Client: What is this target, and where does the binder sit on it? Here are the two chains.
Target, the DUF4879 domain-containing protein from Carnobacterium divergens: MKKYLVSFICGFSFFLLGNLGSSVPAQADTISSLSDEAKQHFINEGFSDADEVSTETTYQQGNLRAINMVTIAAATKRVSSTMGYTSYYITSGKPILTTATVVYYGGYSKSSSVNVYGRPGSYSGGIYFSYSGKSQYFGCRVTSQVTTTMGPTSVSSRAGGLTLGK
Starting design, a 78-residue minibinder: MSKEEKELKELIEALKRITKRLKRILRNYKEDMKILIESGEFELAAETSAAYQETIESLLEQIGEILREIRKVLEEMQ

Here is the predicted structure of the unmutated complex.
């Protein structure tokens, strides 16, 4: 009994530590399942509680066995027949200094970066993007390079998908 | 409401949201520059200014895209 509990706890902890620089697999949830702060961000951005959102977490390991958790939540909606919008919310246990975010939609991308210099352990943003070719479906993904007081890390998530074009 | 009217409403809301974000970014830029200059962090202030300018340029580009979409939808309503 005690031996198996220790193995489970160590294995679980080792799994979390071993994910430095990689994401836990994305899981489709709705905005209603997010923390109040993250949910409020998406509601303010014009999403509904029932809309799909994806979340991903990465970990930073610092000196003295300090561990920081960085999470991104992302969702995409259509603004017009040729314009989409990917909204995202980033949290970190340590202060966020900068973010550089890219939305990928098929073979295209759009980027935005911001310097937040030691503000709260969260950042909210979004990227408008367009496509005016033949109508097609795009699976959307978001990647943020996040610099915290523990250094740089990368967090990526699916961001749903949409159909854009004529 | 027609589909063009619905798209126009969404584009106007998009314009309102990105303008609000631009205002927030400009406020943060001003606050960060004050802090960095007052603390004598001039190299970091220069790097921070360059990063904010890049963000502002991206937001202005996106505003331009939204405005072009609005024009396109208005033309379709003719």
């Amino acid at each position: 009994m005690k031996k198996y509990l220790v193995s489970f706890i160590c294995g679980f902890s080792f799994f979390l530590l071993g994910n430095l620089g990689s994401s836990v697999p994305a899981q489709a949830d709705t905005i209603s399942s997010l923390s109040d702060e993250a949910k409020q961000h998406f509601i303010n951005e014009g999403f509904s509680d029932a809309d799909e959102v994806s979340t991903e977490t990465t970990y930073q390991q610092g000196n003295l066995r300090a561990i920081n958790m960085v999470t991104i939540a992302a969702a995409t909606k259509r603004v017009s027949s040729t314009m989409g919008y990917t909204s995202y919310y980033i949290t970190s246990g340590k202060p966020i200094l900068t973010t550089a975010t890219v939305v990928y939609y098929g073979g295209y991308s759009k980027s935005s970066s911001v310097n937040v210099y030691g503000r709260p352990g969260s950042y909210s943003g979004g990227i408008y993007f367009s496509y005016s070719g033949k109508s097609q479906y795009f699976g959307c993904r978001v990647t943020s390079q996040v610099t915290t007081t523990m250094g740089p890390t990368s967090v990526s998530s699916r961001a749903g998908g949409l159909t854009l074009g004529k | 409401m027609s589909k063009e009217e619905k798209e126009l409403k969404e584009l106007i809301e998009a314009l309102k949201r990105i303008t609000k974000r631009l205002k927030r970014i400009l406020r943060n830029y001003k606050e960060d520059m004050k802090i960095l200059i007052e603390s004598g962090e001039f190299e970091l202030a220069a790097e921070t200014s360059a990063a904010y300018q890049e963000t502002i340029e991206s937001l202005l580009e996106q505003i331009g895209e939204i405005l072009r979409e609005i024009r396109k939808v208005l033309e379709e309503m003719q």

Consultant: The target belongs to a family named only as a domain of unknown function. The site is mostly strand surface: Lys77 to Tyr85, Lys110 to Asn115 and Ser124 to Ser130, with Tyr117 in a loop and Asn44 and Glu45 on a helix at the edge. It mixes exposed backbone, small polar side chains, greasy patches at Val79, Met83 and Tyr128, and charges at Glu45, Lys77, Arg78 and Lys110. The binder lays two helices across it. Nobody has made or tested any of these proteins; the structures and the effects on binding are all computed.

Client: Start with helix 2, where Ser58 only grazes the target's Ser111 and Ser112. What does Ser58 to Ala do?

Consultant: This mutation is predicted to be neutral, so the starting design remains the best design so far. Ala58 has no lasting contact, and the binder's Glu61 loses its salt bridge with the target's Lys110. Ser58 probably contributes little, since it had so little contact to lose.

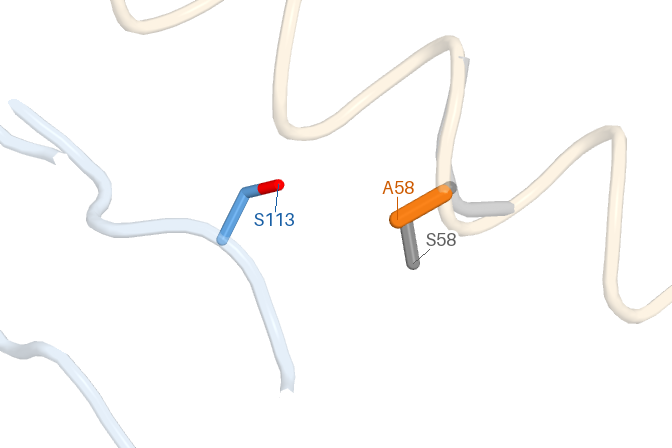
Ser58 to Ala, with the old side chain in gray, the new one in orange and the target's Ser113 in blue, the old binder being laid onto the new pose. Here and below, any dashes link polar atoms that lie close in one sampled model; a bond that most other predictions lack is treated as absent in the text.

Client: On helix 1, Glu10 rests against the target's Val79. How does Glu10 to Gln fare?

Consultant: It ranks about level with the best design so far, which stays unchanged. Gln10 rests on Val79 just as Glu10 did. The two side chains are close in size, so the likely reading is that this contact doesn't depend on the negative charge.

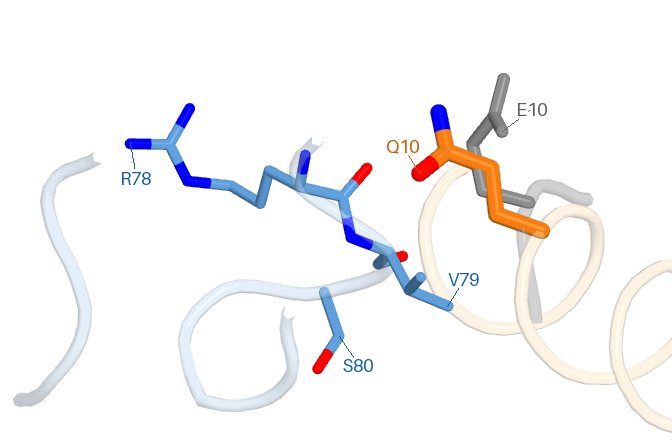
Glu10 to Gln, shown with the target's Arg78, Val79 and Ser80.

Client: One turn earlier, Glu7 packs against Ser80 and its side chain hydrogen-bonds to the backbone of Ser81. What about Glu7 to Asp?

Consultant: Predicted to be beneficial, this mutation is carried forward. Asp7 keeps both contacts and adds a hydrogen bond to Ser81 itself, while the binder's Lys72 gains one to Ser132. The shorter acid probably suits this small, polar stretch while keeping the negative charge.

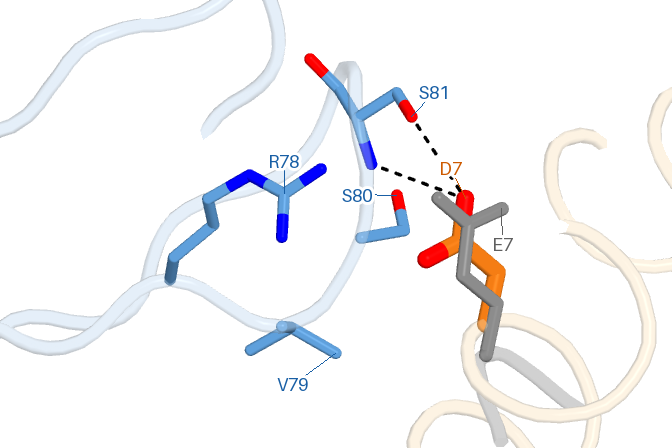
Glu7 to Asp, shown with the target's Arg78, Val79, Ser80 and Ser81.

Client: Next is a double mutant: Asp32 to His on helix 1, where Asp32 has no lasting contact, and Glu54 to Gln on helix 2, where Glu54 just brushes Ser113. What happens?

Consultant: The pair ranks better and becomes the best design so far. His32 now packs on the target's Tyr117, as does the binder's neighboring Glu31, whereas Gln54 has no steady contact. Ring against ring is a plausible source of the gain, but the mutations come together, so neither can claim it.

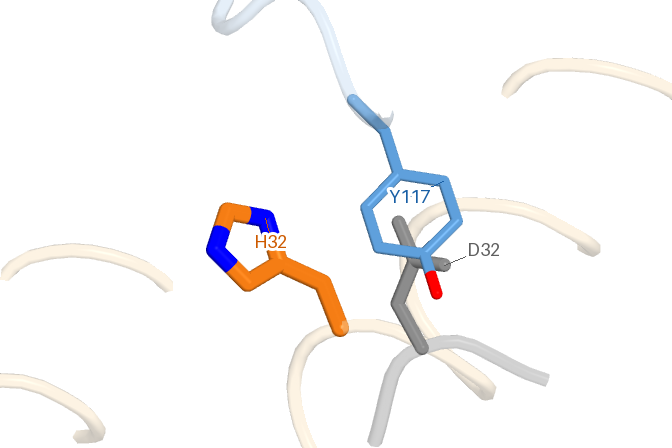
Asp32 to His, shown with the target's Tyr117.

Client: Gln62, on helix 2, uses its side chain to hydrogen-bond to the backbone of Tyr128. Does Gln62 to Thr change much?

Consultant: No, the mutant is predicted to be neutral and isn't carried forward. Thr62 gives up the hydrogen bond but packs on Tyr128 instead. One modest contact seems to stand in for the other.

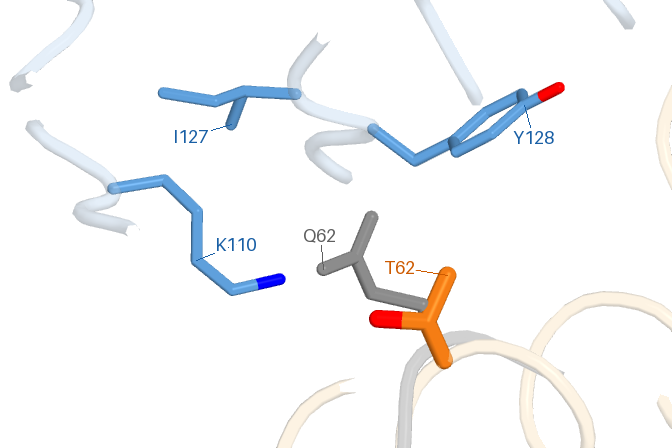
Gln62 to Thr, shown with the target's Lys110, Ile127 and Tyr128.

Client: Further along helix 2, Glu69 hydrogen-bonds to Ser80 and Thr82 and packs on Met83. What does Glu69 to Met do?

Consultant: It is predicted to be strongly deleterious, and the best design so far stands. Met69 still packs on Met83, but both hydrogen bonds go. The whole pose shifts too, costing Asp7 its salt bridge with Arg78 and Ala14 its backbone hydrogen bond to Tyr128. An uncharged, greasy side chain is probably a poor substitute for an acid here.

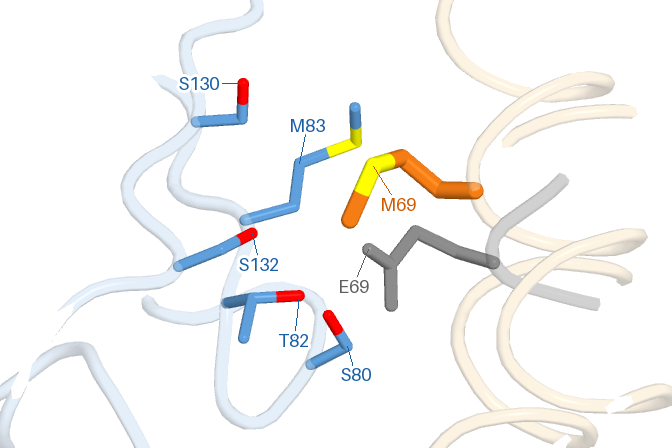
Glu69 to Met, shown with the target's Ser80, Thr82, Met83, Ser130 and Ser132.

Client: Back on helix 1, Asn28 and His32 both pack on Tyr117. How does the double mutant Asn28 to Phe with His32 to Ile rank?

Consultant: Far worse, so it is dropped. Neither Phe28 nor Ile32 holds a steady contact, and the binder's Glu31 and Ile35 also come away from Tyr117. Added greasiness evidently doesn't secure this tyrosine, perhaps because the new side chains fit it badly. Which mutation does the harm is unresolved.

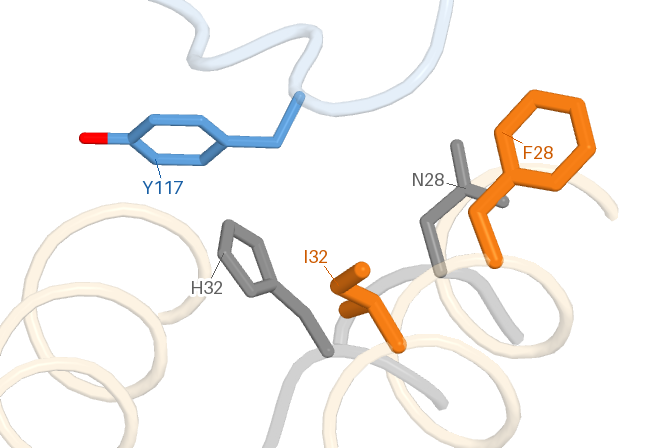
Asn28 to Phe and His32 to Ile, shown with the target's Tyr117.

Client: Ala14, in the middle of helix 1, packs on Tyr128 and hydrogen-bonds to it through its own backbone. What if Ala14 to Met is combined with His32 to Met?

Consultant: This mutant is predicted to be severely deleterious, and the best design so far is kept. The model can no longer place the binder reliably, so there are no new contacts to interpret. Met is much bulkier than Ala and may not fit against Tyr128, though the change at His32 could share the blame.

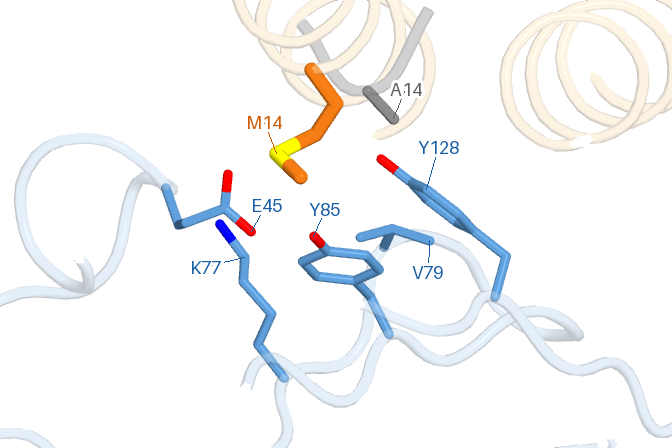
Ala14 to Met, shown with the target's Glu45, Lys77, Val79, Tyr85 and Tyr128.

Client: And Ala14 to Ile, paired with Arg24 to Ser, where Arg24 merely skims Ser124?

Consultant: Again the ranking is far worse, again without a dependable pose, and nothing is carried forward. Crowding by the larger Ile14 is a reasonable suspicion, but this pair doesn't isolate it.

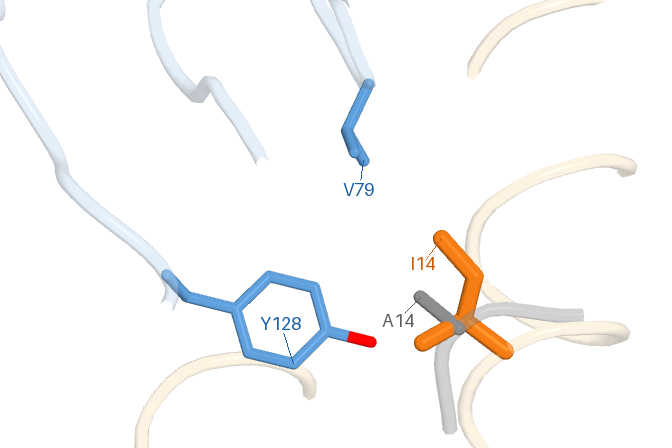
Ala14 to Ile, shown with the target's Val79 and Tyr128.

Client: On helix 2, Thr55 packs on Val114 and its side chain hydrogen-bonds to the backbone of Ser113. Glu76, near the end, has no lasting contact. What do Thr55 to Gln and Glu76 to Gln do together?

Consultant: They rank worse, and the best design so far holds its place. Gln55 still packs on Val114 but loses the hydrogen bond, while Gln76 only grazes Lys166. The lost bond is the likelier cause, although the two mutations aren't separated.

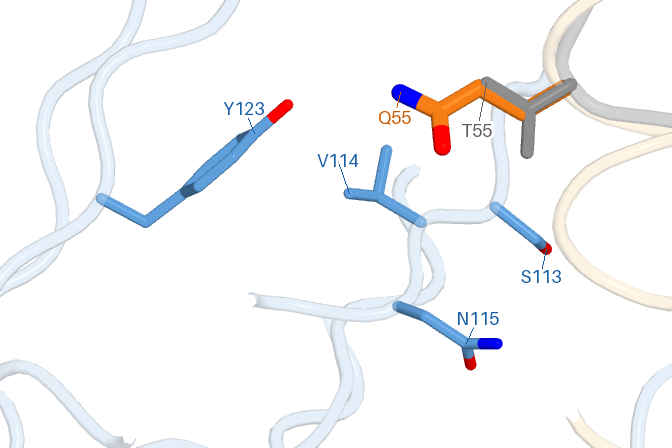
Thr55 to Gln, shown with the target's Ser113, Val114, Asn115 and Tyr123.

Client: Returning to Glu69, does His do any better than Met, given that it is also polar?

Consultant: Glu69 to His is also predicted to be highly deleterious, and is rejected. His69 does hydrogen-bond, to Thr82 and Ser130, and packs on Thr82 and Met83. Local contacts therefore don't explain the drop. What His and Met both lack is the acid's negative charge, which may be what counts.

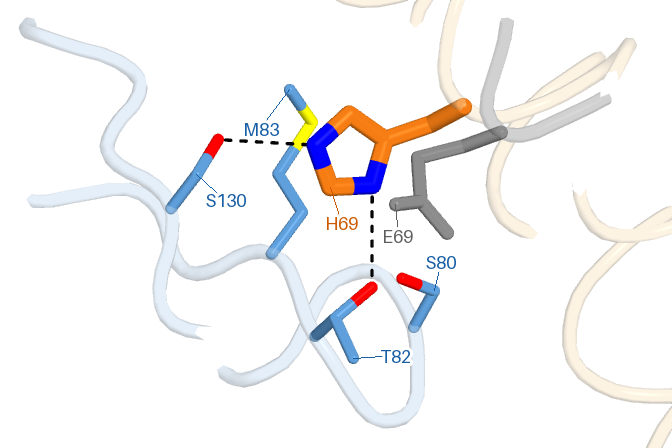
Glu69 to His, shown with the target's Ser80, Thr82, Met83 and Ser130.

Client: Leu11 on helix 1 packs on Val79 and Ser80. Is Leu11 to Met a fair swap?

Consultant: Not according to the prediction: it ranks worse and is left out. Met11 touches the same two residues, but the pose shifts, and Arg17 loses its hydrogen bond to the backbone of Asn44. The contacts at position 11 itself don't account for the result; the different shape of Met may unsettle the fit.

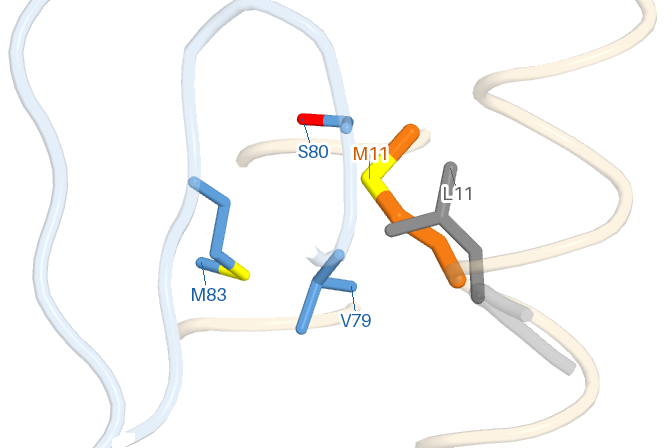
Leu11 to Met, shown with the target's Val79, Ser80 and Met83.

Client: Near the start of helix 2, Ala51 has only a glancing contact with Asn115. What does Ala51 to Gly do?

Consultant: It is predicted to be beneficial and gives a new best design so far. Gly51 touches Asn115 as lightly as before, but the backbone of the binder's Thr48 now hydrogen-bonds to Asn115, while Thr55 stops packing on Val114. Removing a methyl group may let the helix settle closer, though that is tentative.

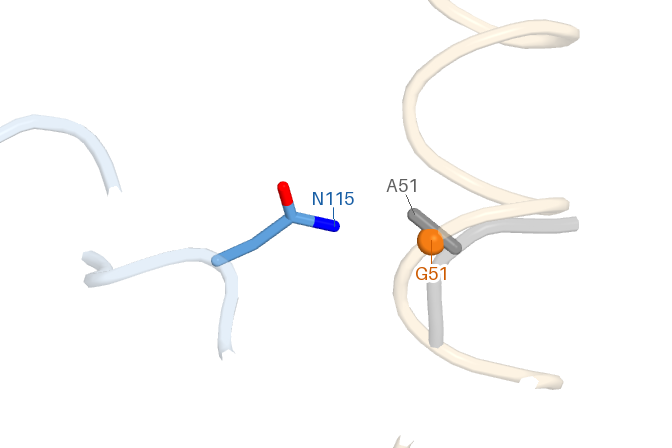
Ala51 to Gly, shown with the target's Asn115.

Client: Arg21, on helix 1, forms a salt bridge with Glu45 and a hydrogen bond to Tyr85. How does Arg21 to Leu turn out?

Consultant: Much worse in the ranking, so Arg21 stays. Leu21 has no steady contact, and Glu10 also loses its salt bridge with Lys77. Leu can offer neither positive charge nor hydrogen bonds, which probably explains much of the loss.

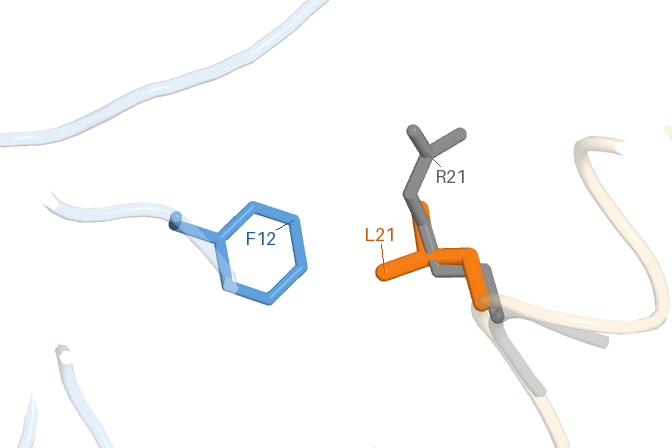
Arg21 to Leu, shown with the target's Phe12, the old binder being laid onto the new pose.

Client: Glu65 on helix 2 now forms a salt bridge with Lys110. What about Glu65 to Val?

Consultant: This mutation is predicted to be strongly deleterious and isn't kept. Val65 packs on Met83 instead, and the salt bridges from Asp7 to Arg78 and from Glu10 to Lys77 vanish as well. The new greasy contact probably can't repay the lost charge pairing.

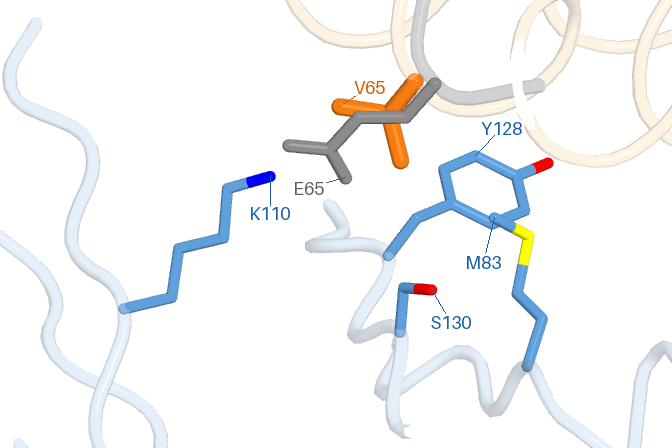
Glu65 to Val, shown with the target's Met83, Lys110, Tyr128 and Ser130.

Client: Last, Arg24 on helix 1 still only brushes Ser124. Does Arg24 to Met matter?

Consultant: Hardly: it is predicted to be neutral, and the best design so far is unchanged. Met24 makes no steady contact, so there was probably little here to lose.

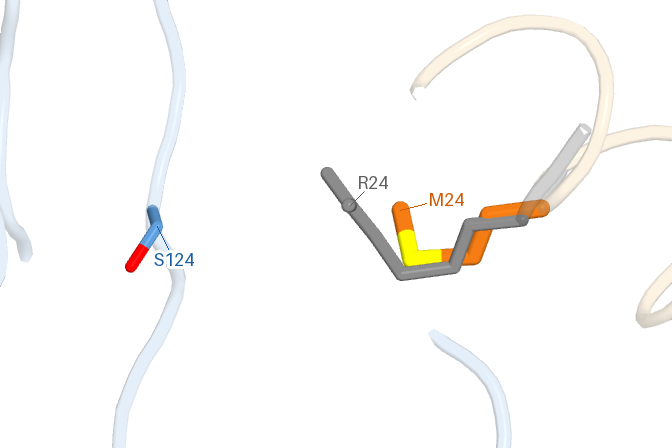
Arg24 to Met, shown with the target's Ser124.

Client: Which design comes out on top overall?

Consultant: The Ala51 to Gly mutant, which also carries Glu7 to Asp, Asp32 to His and Glu54 to Gln. It is predicted to rank far better than the starting design.
Final design: MSKEEKDLKELIEALKRITKRLKRILRNYKEHMKILIESGEFELAAETSAGYQQTIESLLEQIGEILREIRKVLEEMQ

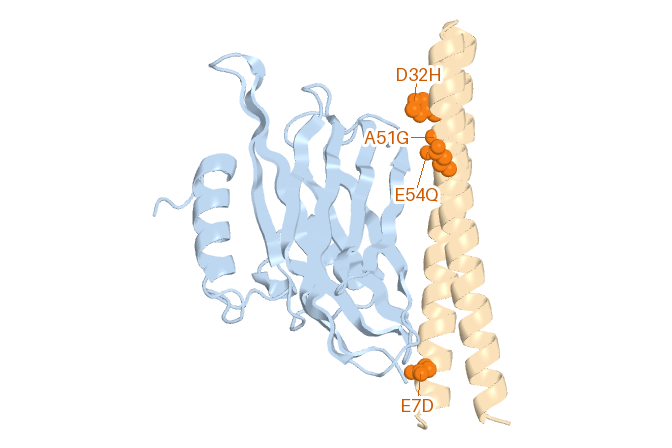
The whole final complex, with the target in pale blue, the binder in pale orange and the side chains that differ from the start as orange spheres.

Client: So what does this target want from a binder?

Consultant: The predictions favor charges matched to the site. Position 21 wants a positive, hydrogen-bonding side chain for Glu45 and Tyr85, position 65 an acid for Lys110, and position 69 an acid beside Thr82, where both Met and His rank far worse. At position 7 a short acid is favored, near Ser80, Ser81 and Arg78.

Position 11 prefers Leu over Met against Val79 and Ser80. Small residues look safest at 14, beside Tyr128, and Gly is favored at 51, near Asn115; the case at 14 rests on double mutants only. Thr55 is worth keeping for the Ser113 backbone, and Asn28 with His32 for Tyr117, with the same caution about paired mutations.

Positions 24, 58 and 62 tolerate the single changes tried, as did 10 in the starting design, before its salt bridge with Lys77 appeared. The main thing to avoid is trading a well-paired charge for a greasy side chain: even where the replacement finds a new contact, the predicted binding suffers.